# Antibody variants against an Activator of Hsp90 ATPase homolog 1-like protein

The target was an Activator of Hsp90 ATPase homolog 1-like protein from Bacteroidota.

Target sequence: MTKKNLSLSISVNASANEAIKKISQVSKWWAKKVKGKSVKLNDKFTVVFGETFVDFQITEFVPNKKVVWLVTDCNLHWINNKKEWNNTEVVFEISSVKGKTKIDFTHIGLTPAAECYEDCKIGWTEHITDSLVKFIEKGKGKPQ

Starting antibody Fv, numbered sequentially along each chain: VH: EVQLVESGGGLVQPGGSLRLSCAASGYTFTTYSIHWVRQAPGKGLEWIGGILLLIESSIFSPKFKGRFTISADTSKNTAYLQMNSLRAEDTAVYYCARGKFNRAIDYWGQGTLVTVSS VL: DIQMTQSPSSLSASVGDRVTITCRASSSGVSDFLHWYQQKPGKAPKLLIYSVDELQSGVPSRFSGSRSGTDFTLTISSLQPEDFATYYCQQSFFRSTFGQGTKVEIK

The two are predicted to dock like this:
């Protein structure tokens, strides 16, 4: 099967340093309710949407270039496979292209075979391509 | 000014099919979602499904899965609801509506009546 | 799916009354994805409040929203003649559901 991990690419008018700092401010663009720290290597944080939670650990951090969030546990309350994100990875890769900053988002392990795929694709698309872009460029995101 | 105009409603026999259109204007079509909501006579609102136009990805109420599909032609700023295998209980006013980021519906069309009757 | 149970189904009130309408979610999974609509006869619904307590542009400040656990409340602080209508809540955690509606009638 040649199904690919969910990936999205955005371009922002901000420095790489500013972009990666804004990504780490998870409560400003993704989830209003965030527990723990999401800034540096080995930090652990939890995002909460009512009964849904996702626990993360930062397992890779390269200043101005890359951050990886490992999903260590979750409860995707609205689907049958509630632990579906366990051991998947959220990857942000930062690069410079033509005077702008490019952010490549990949959710490794989130493929069309996943039960949540259509829902999760919509959710990630909305938060990455709209909320995060607005937070980076305008200082005001749309966390849920 | 944001406008959503439904068309294509009418009388159809049970088992028949019908395609509704929703023409959007006054905003950048691809930066919002479009939702279809229906209301049977004297009844409440019922969400059918929605499409995120940026990626043309849709989700539906489980009740309508397999019978109804949502699509769009972004070159015409138009969304569609294809309804198949219609039943008397599908008789309702059908609204198209614009969804905000959180899928709250900030603009509604006027609705188009679909009547399913022999 | 998250069910929304609205109460009361109808109420009678006088101009100037404080009116409260409640929606109860079957699950806390609804989070802040809860919105309120007003609908007058023969008209499309109109958004009043989104994300629990955010007032939609152009909506009078007498409308407010709040939450306690899985109970969400729409409040009209002083009912006006134009507020006699049917009110719906909507949860929108991916697949939306509406409450069954609350009709507000003149006493």
């Amino acid at each position: 099967m040649t199904k690919k991990n969910l990936s999205l690419s955005i371009s922002v008018n901000a420095s790489a340093n500013e972009a990666i700092k804004k990504i780490s401010q998870v409560s400003k663009w993704w989830a209003k309710k965030v527990k723990g720290k999401s800034v540096k290597l080995n930090d652990k944080f939890t995002v909460v949407f009512g009964e849904t939670f996702v626990d993360f650990q930062i397992t890779e951090f390269v200043p101005n270039k890359k951050v990886v969030w490992l999903v260590t546990d979750c409860n995707l309350h609205w689907i049958n496979n509630k632990k579906e994100w366990n051991n998947t990875e959220v990857v942000f890769e930062i690069s410079s292209v033509k005077g702008k900053t490019k952010i490549d988002f990949t959710h490794i392990g989130l493929t069309p075979a996943a039960e949540c795929y259509e829902d999760c694709k919509i959710g990630w698309t909305e938060h990455i391509t709209d909320s995060l872009v607005k937070f980076i460029e305008k200082g005001k995101g749309k966390p849920q | 000014e944001v406008q959503l105009v439904e068309s294509g409603g009418g009388l159809v026999q049970p088992g028949g099919s019908l395609r509704l259109s929703c023409a959007a204007s006054g905003y950048t079509f691809t930066t919002y979602s479009i939702h279809w909501v229906r209301q049977a006579p004297g009844k409440g609102l019922e969400w059918i499904g929605g499409i995120l136009l940026l990626i043309e990805s849709s989700i539906f109420s489980p009740k309508f899965k397999g019978r109804f599909t949502i699509s769009a032609d972004t070159s015409k700023n138009t969304a569609y609801l294809q309804m198949n295998s219609l039943r008397a209980e599908d008789t309702a006013v059908y609204y198209c509506a614009r969804g905000k980021f959180n899928r709250a519906i900030d603009y509604w069309g006027q609705g188009t009546l679909v009547t399913v009757s022999s | 799916d998250i069910q929304m149970t609205q109460s009361p189904s109808s109420l009678s009130a006088s101009v100037g009354d404080r009116v409260t309408i409640t929606c109860r979610a079957s699950s806390s999974g609804v989070s802040d994805f809860l919105h309120w609509y007003q609908q007058k006869p023969g008209k499309a619904p109109k958004l009043l409040i989104y994300s629990v307590d955010e007032l939609q542009s152009g909506v009078p400040s007498r409308f407010s929203g709040s939450r306690s656990g899985t109970d969400f409340t729409l409040t009209i602080s002083s009912l006006q003649p134009e507020d006699f209508a049917t009110y719906y809540c909507q949860q929108s955690f991916f697949r939306s559901t509406f409450g069954q509606g609350t009709k507000v009638e003149i006493k």

All structures and binding effects here were predicted by computation, and none was measured.

## Heavy N102F + light F33N

With these replacements in CDR-H3 and CDR-L1, predicted binding was stronger, and the variant became the working design. Heavy Asn102 had only grazed target Gln144, whereas phenylalanine reached target Ile122, a suitably hydrophobic partner. Light Asn33 gave up most of the old ring's contact with Gln144. The pose also shifted, and neither replacement could be credited alone.

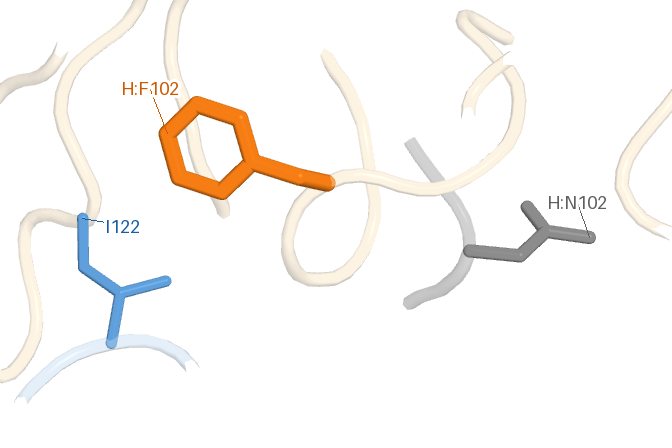
Heavy N102F near target Ile122, with the old binder overlaid on the new pose, the old side chain gray, the new one orange and target residues blue. The close-ups each come from a single predicted structure, whose polar contacts are dashed; the text follows the consensus of the predictions, so the two can differ.

## Heavy I55T + heavy F102H

Predicted binding was much weaker with this pair. In CDR-H2, heavy Ile55 had rested against target Lys121, Ile122 and Thr125, which threonine scarcely reached. Heavy His102 left Ile122 for target Gln144 as the pose moved. Both replacements probably withdrew hydrophobic cover from the target helix.

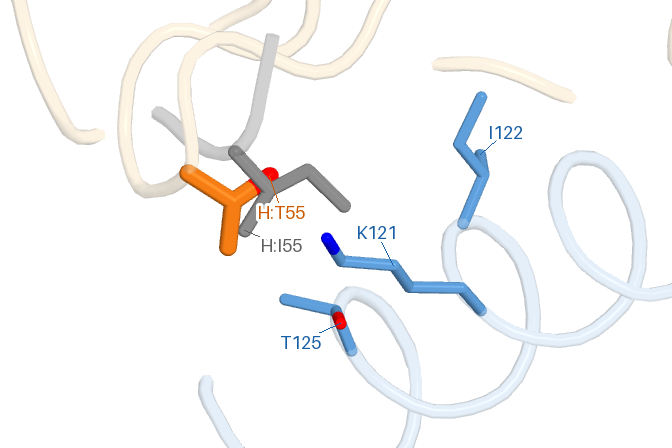
Heavy I55T beside target Lys121, Ile122 and Thr125.

## Heavy S57Y + light R95H

This variant was expected to hurt binding. In a shifted pose, heavy Tyr57 in CDR-H2 lay across target Glu118, Lys121 and Ile122 but lost serine's hydrogen bond to Glu118. In CDR-L3, light Arg95's salt bridge to target Asp119 became a hydrogen bond from the mostly uncharged histidine. Either loss could have mattered.

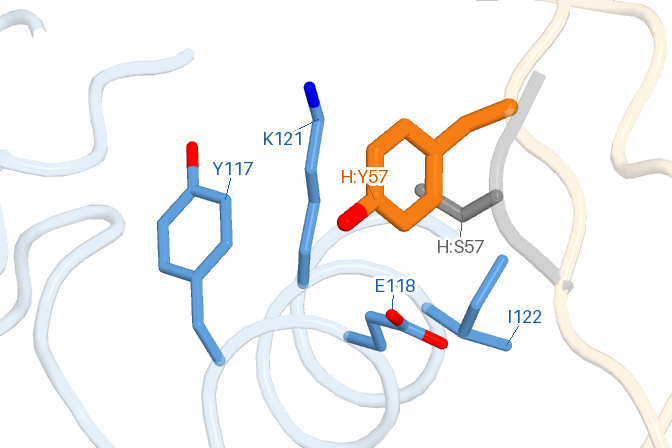
Heavy S57Y with target Tyr117, Glu118, Lys121 and Ile122.

## Heavy R103E

Reversing this CDR-H3 charge was expected to help, and it was carried forward. Heavy Arg103 had formed salt bridges with target Glu126 and Asp130 but sat near target Lys134. Glutamate instead lay along target Lys142 and paired with its charge, although Asp130 remained close. The pose shifted, and heavy Lys100 took over the bridge to Asp130. The new pairings apparently outweighed those lost.

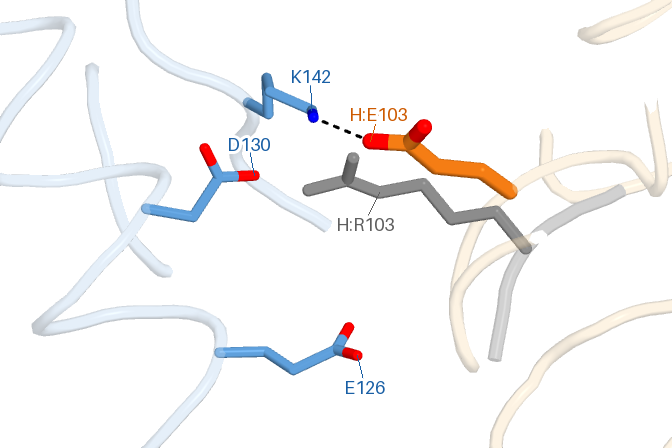
Heavy R103E among target Glu126, Asp130 and Lys142.

## Heavy S57Y + heavy F102V

These replacements left predicted binding far weaker. Heavy Phe102 had by then settled against target Gly123, Glu126, His127 and Gln144; the smaller valine touched Gln144 and made a backbone hydrogen bond to Glu126. Heavy Tyr57 again spread over target Glu118, Lys121 and Ile122. Losing the broad aromatic contact was a plausible cause, but tyrosine may have contributed.

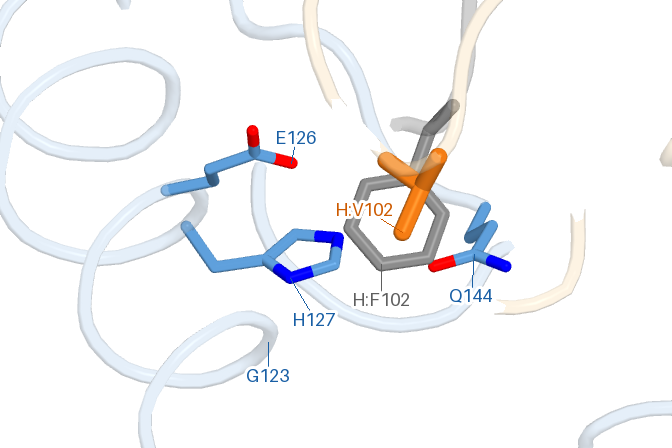
Heavy F102V with target Gly123, Glu126, His127 and Gln144.

## Heavy K100L + light S92T

Predicted binding grew stronger with this pair, which joined the working design. In CDR-H3, heavy Lys100 had bridged to target Asp130 while close to the positive target Lys134 and Lys142. Leucine removed that likely repulsion and nestled against target Glu126 and Asp130. Light position 92 in CDR-L3 made no lasting target contact as serine or threonine, and its share of the gain was unknown.

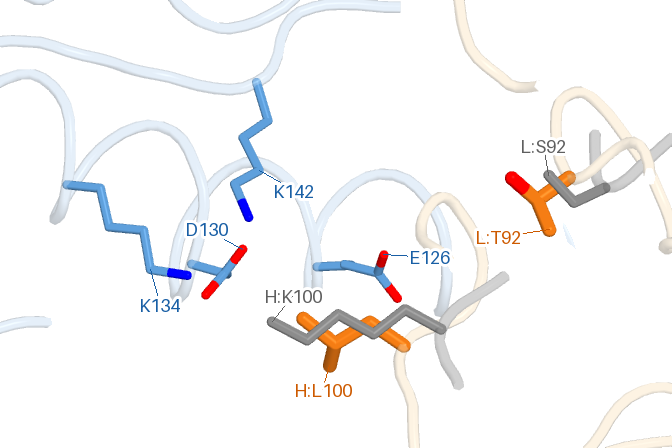
Heavy K100L among target Glu126, Asp130, Lys134 and Lys142.

## Heavy S58A + light G29D

Together these left predicted binding about the same and were not kept. Heavy position 58 only brushed target Glu118 and Ile122 either way. In CDR-L1, light Gly29 had skimmed target Gly50; aspartate hydrogen-bonded to the backbone of target Glu51 and Thr52 and to the Thr52 side chain, and touched target His77. Lost contacts with target Lys32 and Gln144 may have offset this.

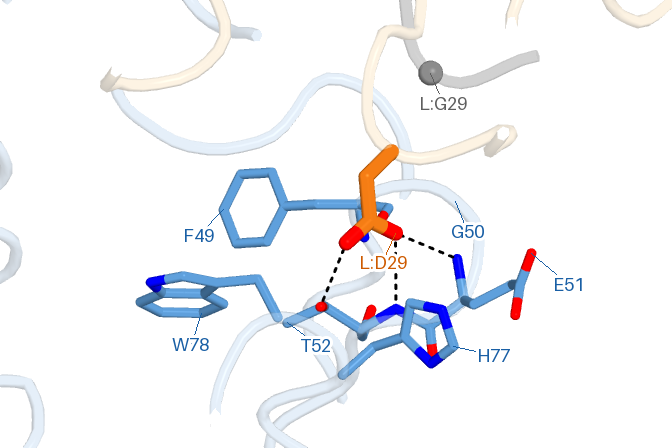
Light G29D beside target Phe49 through Thr52, His77 and Trp78.

## Light G29D + light F94I

Predicted binding was essentially unchanged, so the working design stayed. Light Asp29 again bonded to target Glu51 and Thr52. In CDR-L3, light Ile94 met target Trp78 and Asp119 as phenylalanine had, suggesting that an aliphatic side chain could serve there.

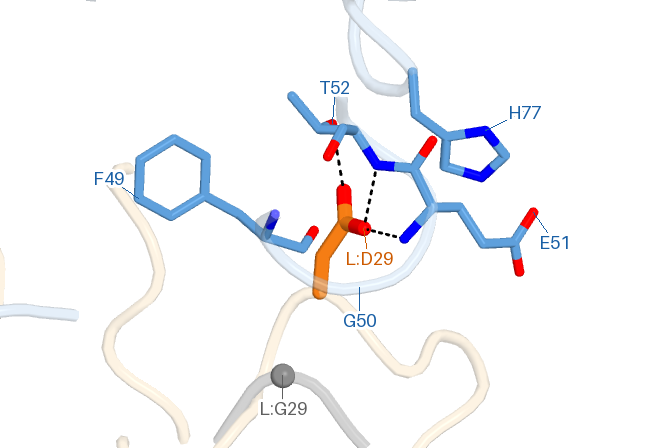
Light G29D near target Phe49 through Thr52 and His77.

## Light R95Y

Tyrosine here was expected to hurt binding greatly. It touched target Asp119 and hydrogen-bonded to it, but could not reproduce light Arg95's salt bridge. This single replacement suggested that a neutral donor was a poor substitute for a positive charge.

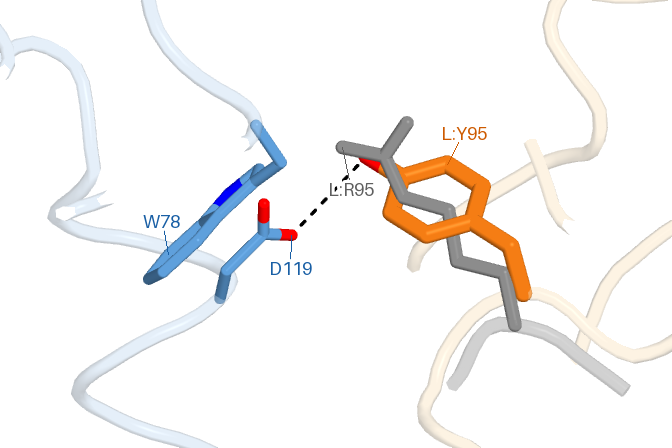
Light R95Y with target Trp78 and Asp119.

## Heavy I59F + heavy E103L

The variant's predicted binding was much weaker. In CDR-H2, heavy Phe59 kept isoleucine's contacts with target Glu118 and Ile122 and added Asp119, while heavy Ser57 lost touch with Ile122. Heavy Leu103 still leaned on target Lys142, without the salt bridge. The missing charge or the bulkier ring could have been responsible.

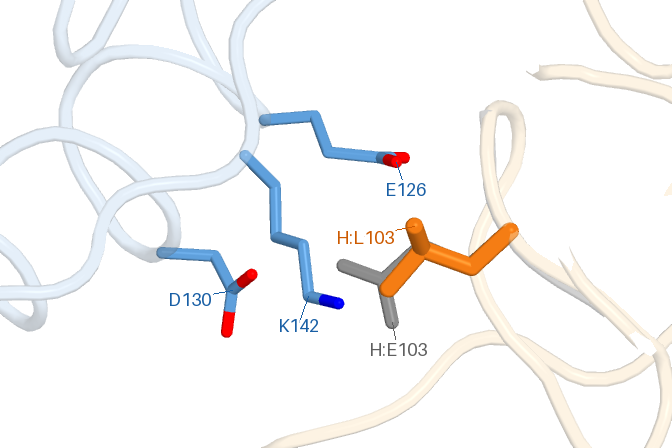
Heavy E103L near target Glu126, Asp130 and Lys142.

## Heavy L52Y + heavy L54Y

Two tyrosines in CDR-H2 gave weaker predicted binding. They preserved the leucines' contacts with target Thr125 and Thr129, and added hydrogen bonds from heavy Tyr52 to Thr129 and from heavy Tyr54 to the backbone of target Ser9. Heavy Ser57 lost its hydrogen bond to target Lys121, hinting that the larger rings disturbed the loop's fit.

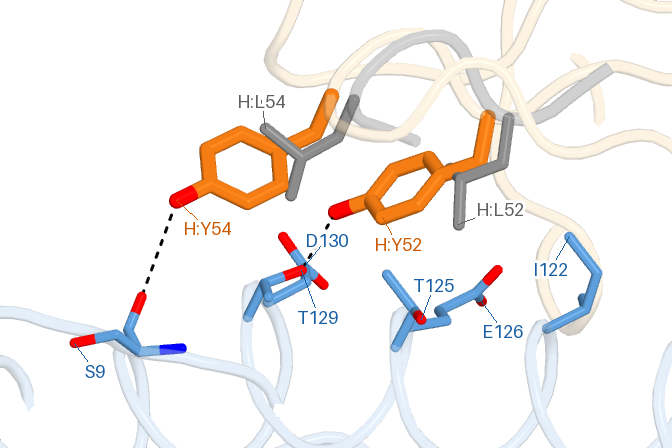
Heavy L52Y + heavy L54Y with target Ser9, Ile122, Thr125, Glu126, Thr129 and Asp130.

## Heavy L52Y + light S31Y

This combination was expected to hurt. Heavy Tyr52 contacted target Thr125 and Glu126 and bonded to Thr129. In CDR-L1, light Tyr31 lay against target Lys32, which serine had hardly reached. Heavy Ser57 traded target Lys121 and Ile122 for a hydrogen bond to Glu118. The shared Tyr52 was a suspect, though never tested alone.

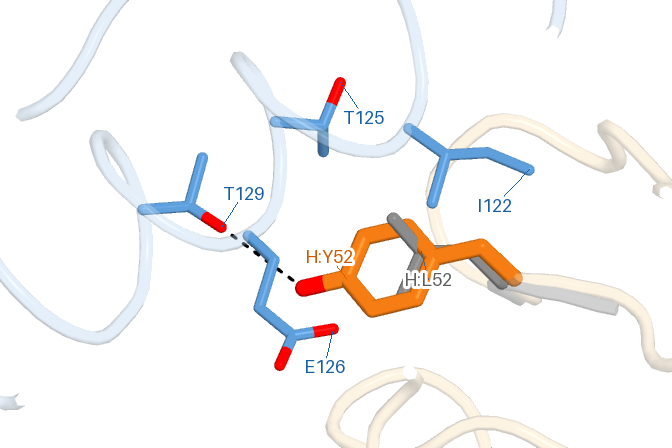
Heavy L52Y beside target Ile122, Thr125, Glu126 and Thr129.

## Light R95N

Predicted binding became far weaker with asparagine. Short and neutral, it lost the salt bridge to target Asp119 and held no other steady target contact. New hydrogen bonds from CDR-L1 to target Gln144 did not compensate, reinforcing the case for light Arg95's charge and reach.

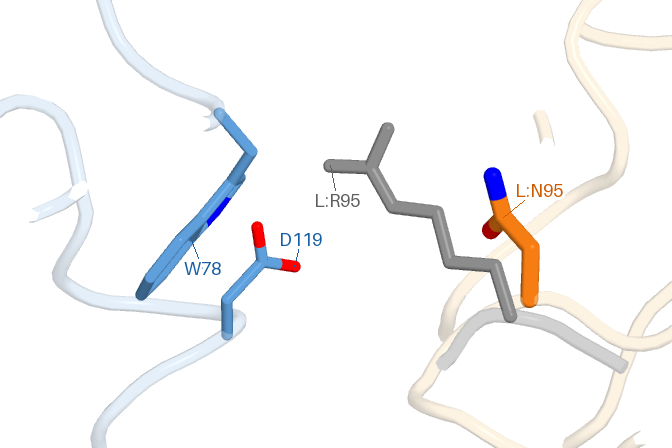
Light R95N near target Trp78 and Asp119.

## Heavy S58A + heavy E103D

These conservative replacements weakened predicted binding. Heavy Ala58 remained marginal to the interface. Heavy Asp103 kept the salt bridge to target Lys142 but no longer lay along it, and CDR-H2 lost contact with target Thr125 and Thr129. Since S58A had appeared in a neutral variant, the shortened acid was the likelier cause.

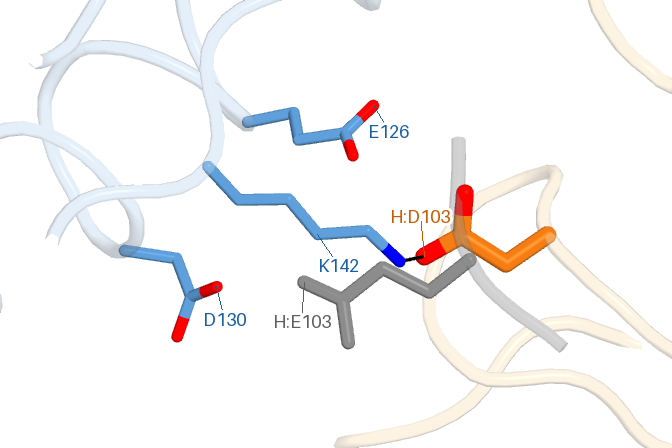
Heavy E103D with target Glu126, Asp130 and Lys142.

## Light G29D

Alone, this replacement made no appreciable difference to predicted binding and was set aside. Light Asp29 touched target Phe49 and repeated its bonds to target Glu51 and Thr52. Such bonds may only have repaid the cost of stripping water from a carboxylate. The result also implied that heavy S58A and light F94I had been roughly neutral.

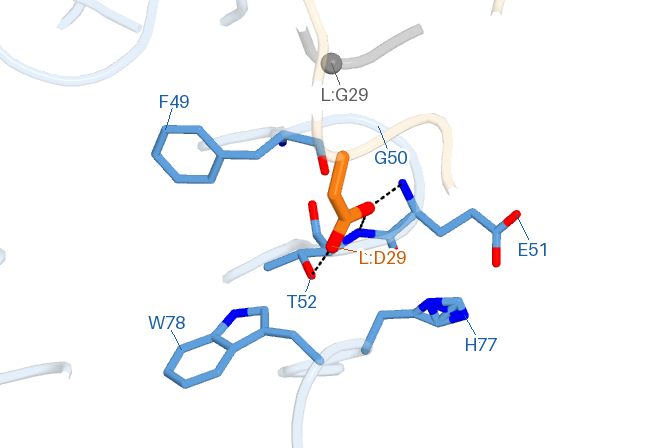
Light G29D alongside target Phe49 through Thr52, His77 and Trp78.

## Heavy L52T + light F93S

Shrinking both side chains was expected to hurt. Heavy Thr52 touched target Ile122 instead of Thr125. In CDR-L3, light Ser93 retained the backbone hydrogen bond to target Gln144 but lost the ring's contacts with that residue and target Phe49. Reduced nonpolar contact at either site could have explained the decline.

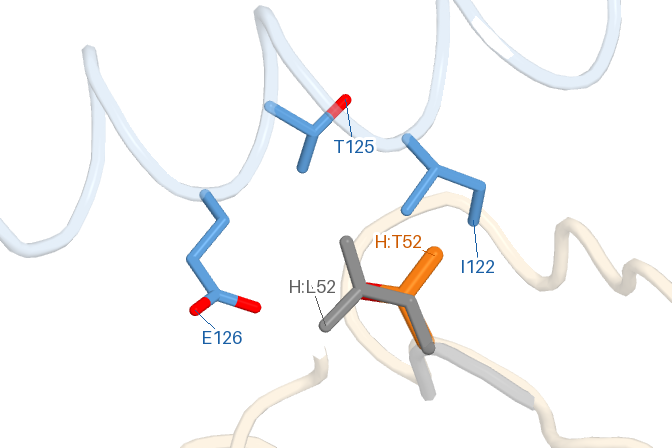
Heavy L52T near target Ile122, Thr125 and Glu126.

## Heavy F101A + light F93W

Predicted binding was considerably weaker for this variant. In CDR-H3, heavy Ala101 kept the backbone hydrogen bond to target Glu126 but surrendered phenylalanine's contact with target Ile122. Light Trp93 preserved the contacts with target Phe49 and Gln144. Uncovering Ile122 seemed the likelier cause, although tryptophan's bulk could not be excluded.

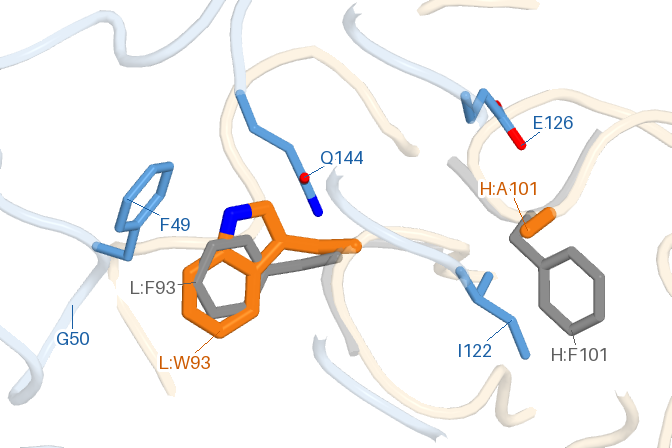
Light F93W + heavy F101A with target Phe49, Gly50, Ile122, Glu126 and Gln144.

## What the predictions favored

The best design carried heavy K100L + N102F + R103E and light F33N + S92T. Its predicted binding was far stronger than the starting antibody's, and its interface was modelled with confidence.

Final sequence: VH: EVQLVESGGGLVQPGGSLRLSCAASGYTFTTYSIHWVRQAPGKGLEWIGGILLLIESSIFSPKFKGRFTISADTSKNTAYLQMNSLRAEDTAVYYCARGLFFEAIDYWGQGTLVTVSS VL: DIQMTQSPSSLSASVGDRVTITCRASSSGVSDNLHWYQQKPGKAPKLLIYSVDELQSGVPSRFSGSRSGTDFTLTISSLQPEDFATYYCQQTFFRSTFGQGTKVEIK

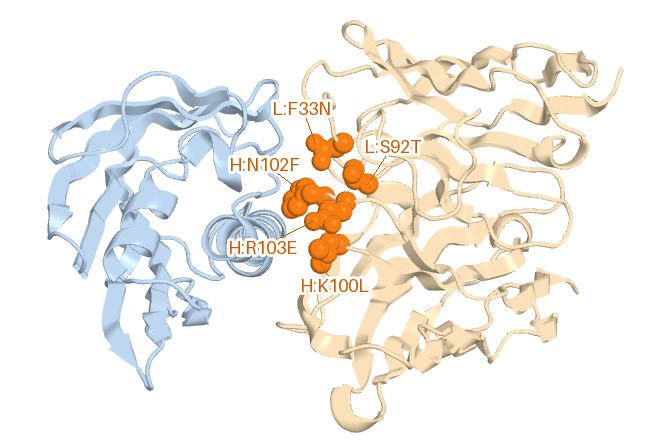
The whole final complex, with the target pale blue, the binder pale orange and side chains that differ from the start as orange spheres.

The predictions favored hydrophobic cover along the target helix from Glu118 to Asp130. Heavy Phe101 covered Ile122, heavy Phe102 spanned Gly123, Glu126, His127 and Gln144, and heavy Leu100 lay by Glu126 and Asp130. CDR-H2 appeared to suit aliphatic heavy Leu52, Leu54, Ile55 and Ile59 around a small Ser57. Light Phe93 supplied a ring for target Phe49, while light position 94 tolerated phenylalanine or isoleucine against target Trp78.

Charge was favored at specific sites: light Arg95 opposite target Asp119, best supported by single replacements, and a full-length heavy Glu103 opposite target Lys142. Light Asp32 also paired with target Lys32, but was never varied.

The predictions argued against neutralizing light position 95 and against positive charges near target Lys134 and Lys142. Shrinking the CDR-H3 phenylalanines or adding aromatics to CDR-H2 also looked unfavorable, though that evidence came from paired replacements. Extra hydrogen bonds at light position 29 brought no predicted gain.